A binder at this site has to cover nonpolar side chains on a helix while accommodating the lysines, arginines and aspartates around them. Burying hydrocarbon is generally favorable, but taking water away from an unpaired charge is costly. The target is a polymerase beta nucleotidyltransferase domain-containing protein, and the design is a helical minibinder of 67 residues.

Target sequence: MGEGQNKEILKKIISFKKKIKNKYSIERMILFGSAARTNFQDFNDIDLIIVTRKKHKRLKFLPKLYHEWHIKQKINFPVDFISFDSEAFEKLIGEVSIASQALKEGIEI

Starting binder: MSEKEKKIIETISVLIMSYVDKGEDKKAEVLLNALRKAGKKPYGFAYYVRDIAKENGIDLDKELKKF

Computed backbone of the complex, before any changes:
Amino acid sequence: MGEGQNKEILKKIISFKKKIKNKYSIERMILFGSAARTNFQDFNDIDLIIVTRKKHKRLKFLPKLYHEWHIKQKINFPVDFISFDSEAFEKLIGEVSIASQALKEGIEI
Amino acid sequence: MSEKEKKIIETISVLIMSYVDKGEDKKAEVLLNALRKAGKKPYGFAYYVRDIAKENGIDLDKELKKF
């Protein structure tokens, strides 16, 4: 993956965070998976952990994020969102979990 | 992404939330997984979503006519 492509997708991720942060009270956004692990050198999708301050129902929350990504921000690249509230996230980072692996390998956006 | 594909994504997003309101979380999950993959298919996205929906008892063509 070339430097220009890395700049483009990272800029889009940053812009995406700015838009949803104010609307949904996002506390943290952590990029993980191959994009993070390879520093954008070898990846086929973007994996994002979204941590909200308040509890939410993921099936009502996540469709809004996919709509923002694909439709409003027009980011034509595959994405996988995993969401937690802050309390749930804090519990999981002390265990062997996707959250603890993301913290070891991930990039805080 | 074409205007038709954008409309399908918007409509599926609304449908997911409708299924959640009805307590049909399994159907909502199927469609959410389809949205996750929406950008991976430069062609055939609509067929892919329809096939996944059908395998799980969702007639997407019928549901989309409501919108």
């Amino acid at each position: 993956m070339g430097e220009g492509q890395n700049k483009e997708i990272l800029k889009k991720i940053i812009s995406f965070k700015k838009k949803i942060k104010n609307k949904y009270s996002i506390e943290r956004m952590i990029l993980f998976g191959s994009a993070a692990r390879t520093n954008f050198q070898d990846f086929n999708d973007i994996d994002l952990i979204i941590v909200t301050r308040k509890k939410h129902k993921r099936l009502k929350f996540l469709p809004k994020l996919y709509h923002e990504w694909h439709i409003k921000q027009k980011i034509n690249f595959p994405v996988d969102f995993i969401s937690f509230d802050s309390e749930a996230f804090e519990k999981l980072i002390g265990e062997v979990s996707i959250a603890s692996q993301a913290l070891k390998e991930g990039i805080e956006i | 992404m074409s205007e038709k594909e954008k409309k399908i994504i918007e409509t599926i997003s609304v449908l997911i939330m409708s299924y959640v309101d009805k307590g049909e979380d399994k159907k909502a999950e199927v469609l959410l997984n389809a949205l996750r993959k929406a950008g991976k298919k430069p062609y055939g996205f609509a067929y892919y979503v329809r096939d996944i929906a059908k395998e799980n008892g969702i007639d997407l063509d019928k549901e989309l006519k409501k919108f």

All structures and shifts in binding here come from computation, not experiment. Each variant is made from, and compared with, the best design so far, called the incumbent.

On the binder's second helix, E29 forms a salt bridge with target R58 and touches L59, while R36 lies against target Y66 and D80. What does E29W+R36V do to the strength of the complex?

It is predicted to weaken it. No reliable bound structure emerges, so the new contacts are unknown. Removing charges that complement the target may be costly, but the two replacements cannot be judged separately.

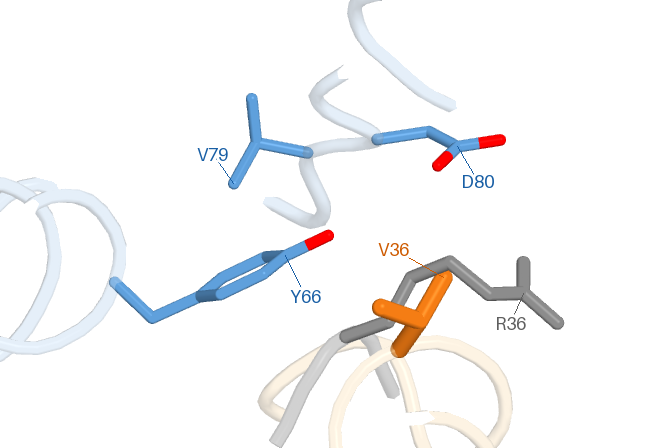
R36V overlaid on the incumbent's pose near target Y66, V79 and D80, with the old side chain gray, the new one orange and target residues blue. Dashes in these pictures mark polar contacts in a single prediction; the text goes by what most predictions agree on, which may be fewer bonds.

Binder L32, also on the second helix, nestles against target L62, P63 and Y66, and binder L35 meets the same tyrosine. With L32I+L35T, would the binder hold on more firmly?

No, less firmly, according to the prediction, and its placement becomes uncertain. Isoleucine and threonine branch close to the backbone, so they may suit both the helix and this nonpolar patch less well than leucine.

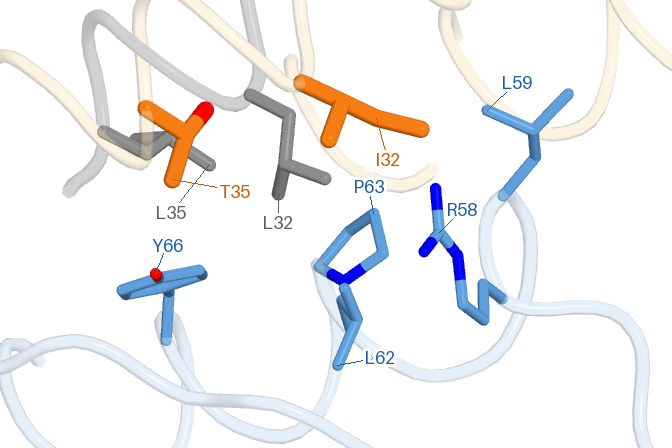
L32I+L35T with target R58, L59, L62, P63 and Y66.

D21 on the binder's first helix pairs with target K60, and A28 on its second rests on target L59. How does binding shift, if at all, with D21N+A28R?

Predicted binding shifts downward, with no dependable pose to inspect. Asparagine gives up the charge needed for the salt bridge, and arginine brings bulk and positive charge toward a basic stretch of the target. Either could be responsible.

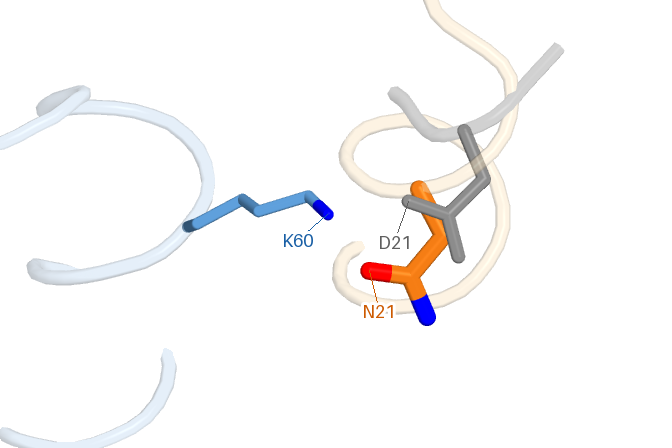
D21N superimposed on the incumbent's pose beside target K60.

Binder E10, on the first helix, touches target H67, while binder E29 engages target R58 and L59. Does E10G+E29Y help or hurt?

It hurts predicted binding, and the new contacts cannot be assigned. Glycine may loosen the helix, while a tyrosine ring may be a poor substitute for glutamate beside the target's arginine.

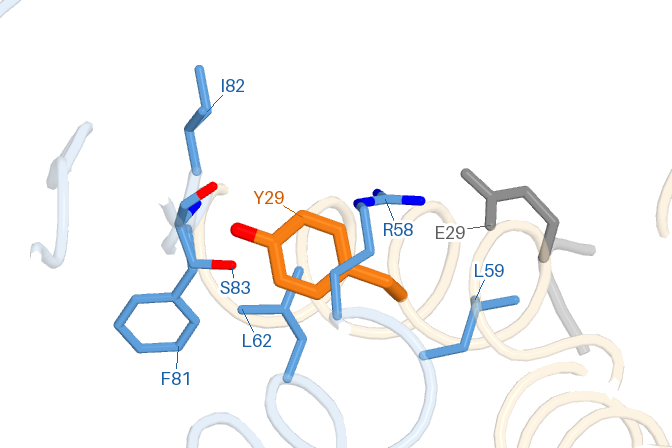
E29Y overlaid on the incumbent's pose, with target residues including R58, L59 and F81.

F45 and Y47, on the binder's third helix, make no lasting contact with the target. What does F45A+Y47F do to the strength of the complex?

Nothing notable is predicted, and the starting design remains the incumbent. Neither new side chain engages the target, which probably explains why even the loss of an aromatic ring matters so little.

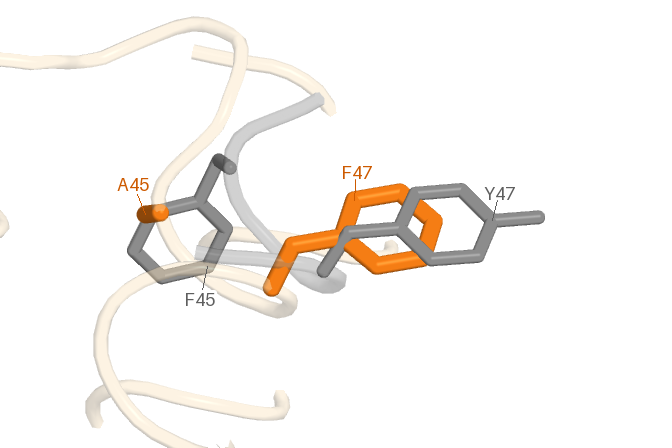
F45A+Y47F, with no target residue near enough to draw.

Binder E10 lies against target H67, and binder R36 against target Y66 and D80. Would a binder carrying E10P+R36N grip the target more tightly?

No, its grip is expected to loosen, and no trustworthy arrangement of the pair is found. Proline lacks the backbone hydrogen that a helix uses for hydrogen bonding, making it a plausible cause, although the asparagine may contribute.

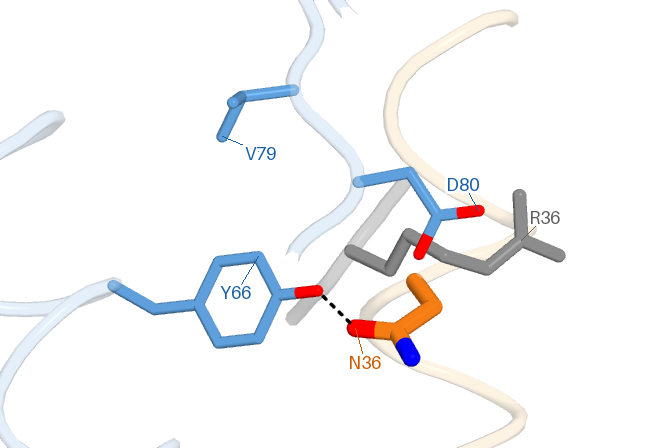
R36N near target Y66, V79 and D80.

Binder R36 contacts target Y66 and D80, and A38, in the binder loop that follows, touches target H70. Which way, if any, does binding move with R36D+A38E?

Computed binding stays about level, so the variant is not kept. Binder D36 forms a salt bridge with target R58 and a hydrogen bond to Y66, while E38 finds no stable partner. The salt bridges from binder D21 and E29 disappear, so gains and losses may roughly cancel.

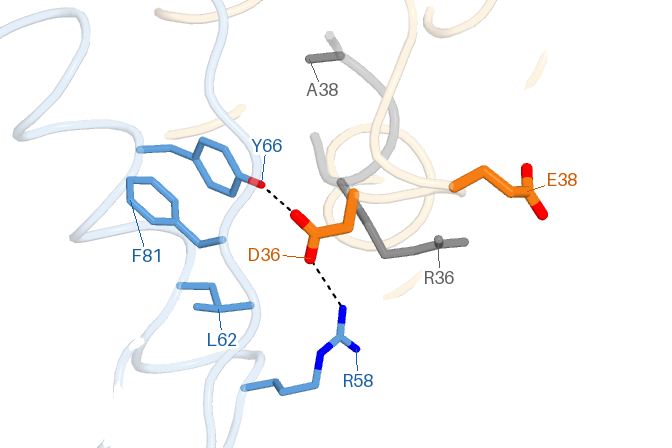
R36D+A38E near target R58, L62, Y66 and F81, with the old binder overlaid on the new pose.

K6, on the binder's first helix, touches target I71 and sits near the like charge of K74. Binder L32 covers target L62, P63 and Y66. Is K6W+L32E a help or a hindrance?

A hindrance, by prediction, and the binder cannot be placed with confidence. Any relief of repulsion at position 6 is probably outweighed by putting a carboxylate against the nonpolar patch.

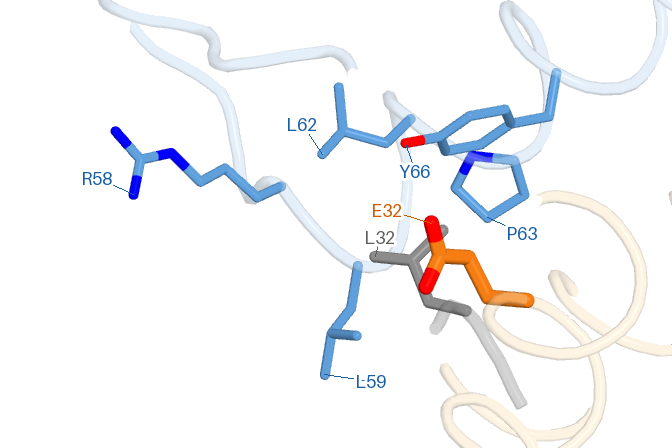
L32E among target R58, L59, L62, P63 and Y66.

Binder S13, on the first helix, only grazes target P63 and H67, and D51, on the third, has no regular target partner. How does S13I+D51V affect the strength of the complex?

It strengthens the modelled complex, and this variant becomes the incumbent. Binder I13 now packs against target P63 and H67, while V51 stays out of the interface. Binder E10 loses contact with target H67, as does binder R36 with target Y66. Better filling at position 13 is a plausible explanation, though D51V is not tested separately.

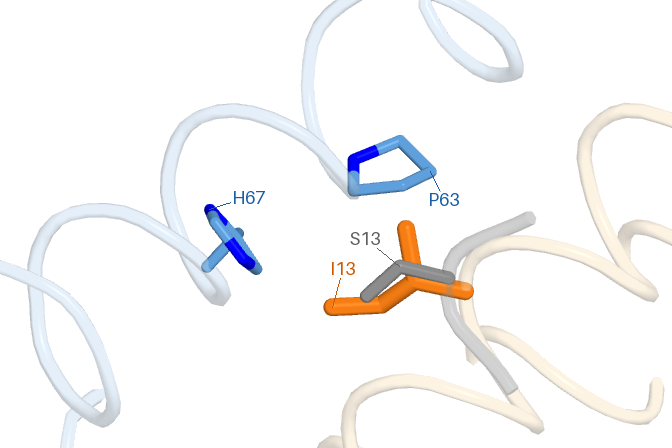
S13I beside target P63 and H67.

In this incumbent, binder R36 pairs with target D80 but lies near the positive R58. Binder K40, in the loop, forms salt bridges with target D45 and D80. Would R36K+K40V give a firmer hold?

Yes, a far firmer one is predicted, and both replacements are carried forward. Binder K36 keeps the bridge to target D80, and V40 settles on target P78. Binder M1 and A38 gain contacts with target N76 and H70, respectively, although binder E29 loses its salt bridge. Less repulsion from target R58 and nonpolar packing on the proline may both contribute.

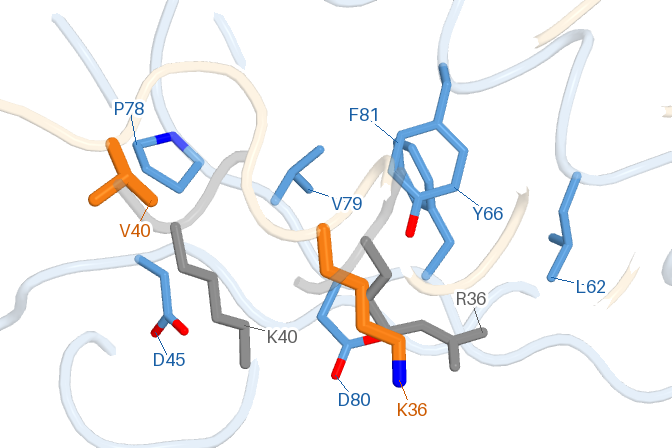
R36K+K40V with target residues including D45, Y66, P78 and D80.

Binder L32 now touches target L59, L62, P63 and Y66, while binder K36 pairs with target D80. How does binding shift, if at all, with L32K+K36R?

It shifts sharply downward in the prediction, leaving no credible pose. A charge in place of the central leucine is the likelier cause, since earlier incumbents accommodate arginine at position 36, but restoring that arginine may add to the loss.

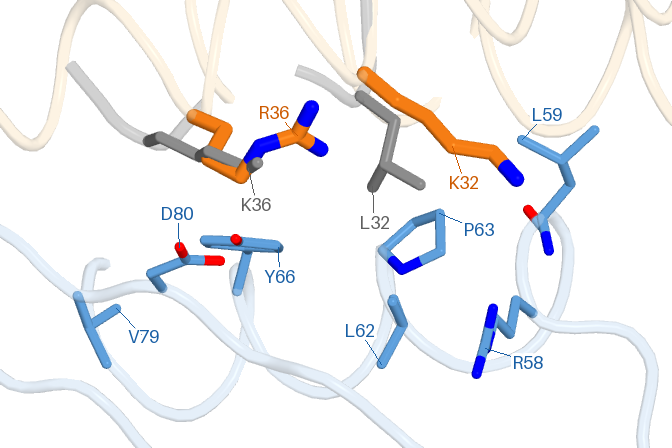
L32K+K36R overlaid on the incumbent's pose, with target residues including L62, P63, Y66 and D80.

Neither K4 on the binder's first helix nor I52 on its third stays in touch with the target. Does K4E+I52K help or hurt?

Neither, as far as predicted binding goes, and the incumbent stands. The new residues also lack target partners, suggesting that these positions away from the interface can tolerate a change of charge.

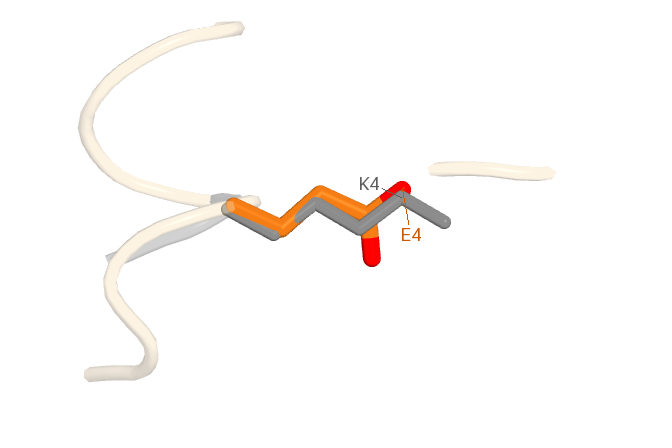
K4E, with no target residue within drawing range.

M1, at the binder's tip, contacts target H70 and N76, and I16, on its first helix, rests on target P63. What does M1E+I16E do to the strength of the complex?

It greatly weakens the computed complex. Binder E1 makes no persistent contact, and E16 only brushes target L59 and P63. Binder I9 and A38 let go of target H70, which binder F45 now touches. Glutamate probably cannot replace the lost nonpolar packing, though the share due to each position is unknown.

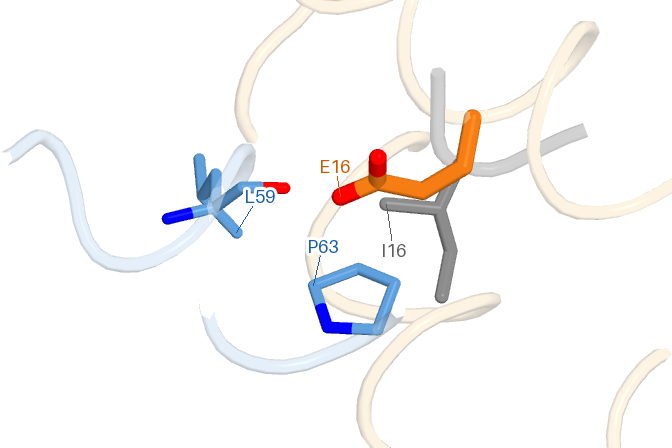
I16E next to target L59 and P63.

On the binder's second helix, D25 and E29 both lie against target L59, and D25 also pairs with target K57. Would the binder hold on more firmly with D25L+E29L?

No, it is predicted to hold far less firmly, with no clear bound position. Leucine might seem a natural partner for target L59, but that residue sits amid K57, R58 and K60. The binder's acids may matter because they complement this whole positive stretch.

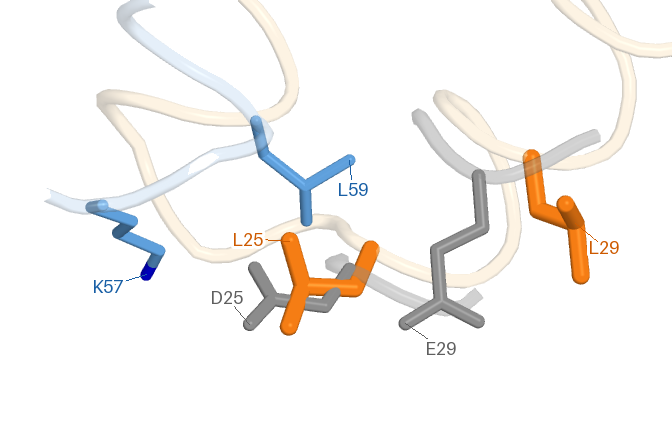
D25L+E29L superimposed on the incumbent's pose near target K57 and L59.

Binder A28 meets target L59, and binder L35 leans on target Y66. Where does binding go with A28V+L35V?

Predicted binding falls steeply. Each valine keeps its predecessor's partner, but the binder shifts. Its K6 and I9 leave target I71, while its M1 and I13 reach target F77 and Y66, respectively. Extra bulk at position 28, shorter reach at 35, or both may disturb how the helices sit.

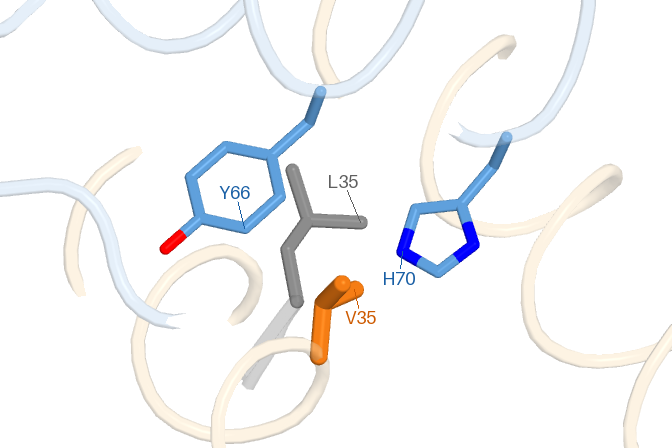
L35V beside target Y66 and H70.

Binder A28 and E29 share target L59 as a partner. Does A28V+E29D improve matters or worsen them?

It worsens modelled binding greatly. Both new residues still touch target L59, yet the pose moves again, and binder K6 and I9 again lose target I71. The recurrence points to A28V and a space too tight for valine, although that replacement is never made alone.

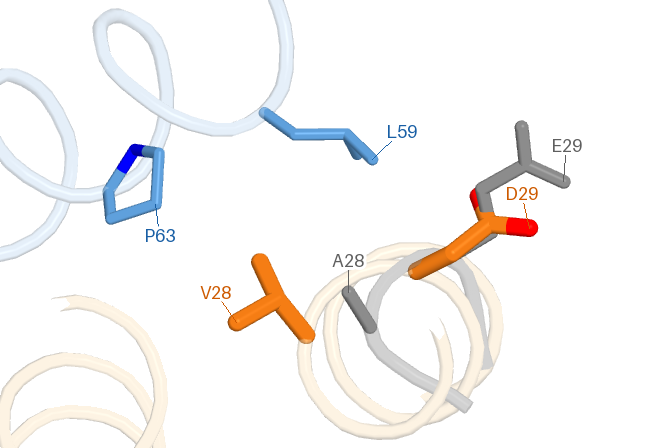
A28V+E29D with target L59 and P63.

V20, on the binder's first helix, presses against target K57, L59 and K60, while binder P42, in the loop, has no consistent target contact. What does V20A+P42N do to the strength of the complex?

It is predicted to strengthen it greatly, making this the new incumbent. Binder A20 touches only target L59, and N42 remains unengaged. Binder E29 regains its salt bridge to target R58, while binder D25 loses its bridge to target K57. Alanine may ease crowding and stabilize the helix, or asparagine may relax the loop. The contacts alone do not explain so large a gain.

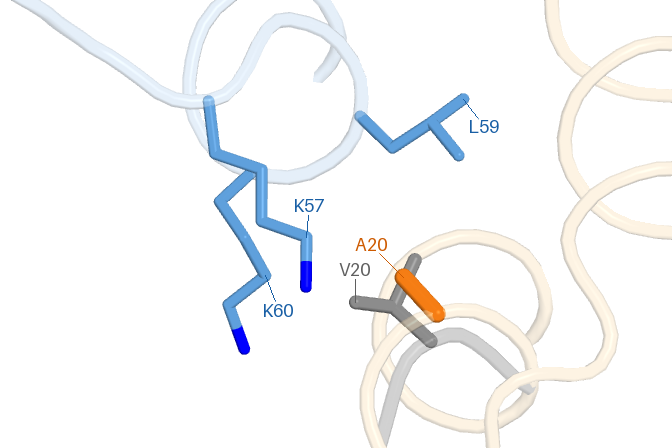
V20A near target K57, L59 and K60.

Binder L32 sits against target L62, P63 and Y66, and binder A38 against target H70. Would L32S+A38D tighten the binder's hold?

No, the expected hold is much weaker, and the bound geometry is unresolved. Serine is probably too small and polar to cover the patch. An acid at position 38 is tolerated in R36D+A38E, which puts more suspicion on the loss of leucine.

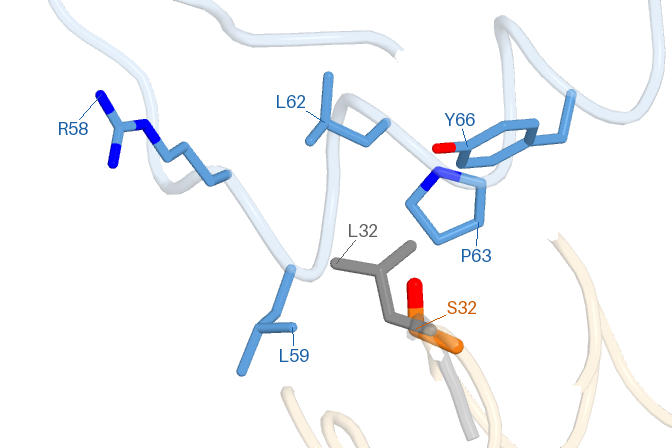
L32S among target R58, L59, L62, P63 and Y66.

Binder I13 lies against target P63 and H67, and binder V40 against target P78. How does binding shift, if at all, with I13S+V40L?

No appreciable shift is predicted, and the incumbent stays. Binder S13 makes only glancing contact with the same partners, L40 keeps hold of target P78, and binder D21 adds packing against target K60. Either the leucine offsets a loss at position 13, or isoleucine matters less here than its earlier result suggests.

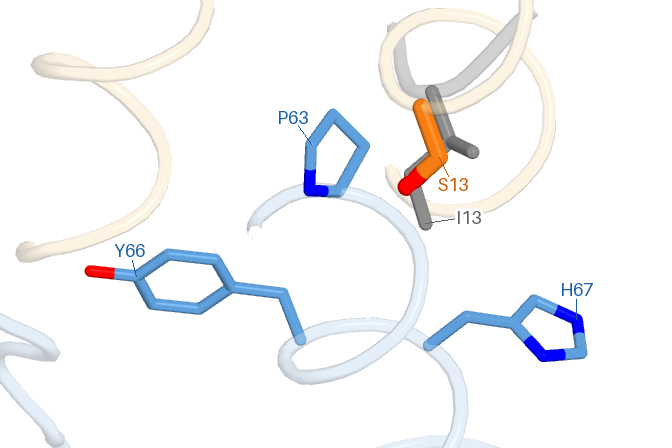
I13S beside target P63, Y66 and H67.

The best design overall carries S13I+V20A+R36K+K40V+P42N+D51V. It is predicted to bind far better than the starting design, and its interface is modelled with confidence.

Final binder: MSEKEKKIIETIIVLIMSYADKGEDKKAEVLLNALKKAGVKNYGFAYYVRVIAKENGIDLDKELKKF

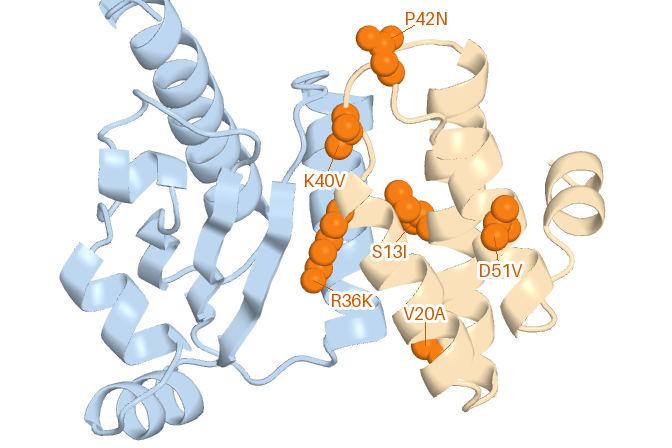
The final complex, with the target pale blue, the binder pale orange and side chains that differ from the start as orange spheres.

Against this target, the predictions favor a nonpolar center built around binder L32, which covers target L62, P63 and Y66. Binder I16, M17 and L35 extend that surface, and M1, K6 and I9 continue the interface toward target H70, I71 and N76. Isoleucine at binder position 13 adds packing, though serine is tolerated alongside V40L. Facing target L59, small side chains appear preferable, with alanine at binder positions 20 and 28.

Around that center, the predictions favor acids at binder positions 21, 25 and 29, opposite the target's basic stretch, along with lysine at 36 for target D80 and valine or leucine at 40 for target P78. They disfavor replacing binder L32, adding charge to the nonpolar contacts, enlarging A28, removing those acids, and putting glycine or proline at position 10 in the first helix. Because every variant combines two replacements, each preference for a single position remains an inference.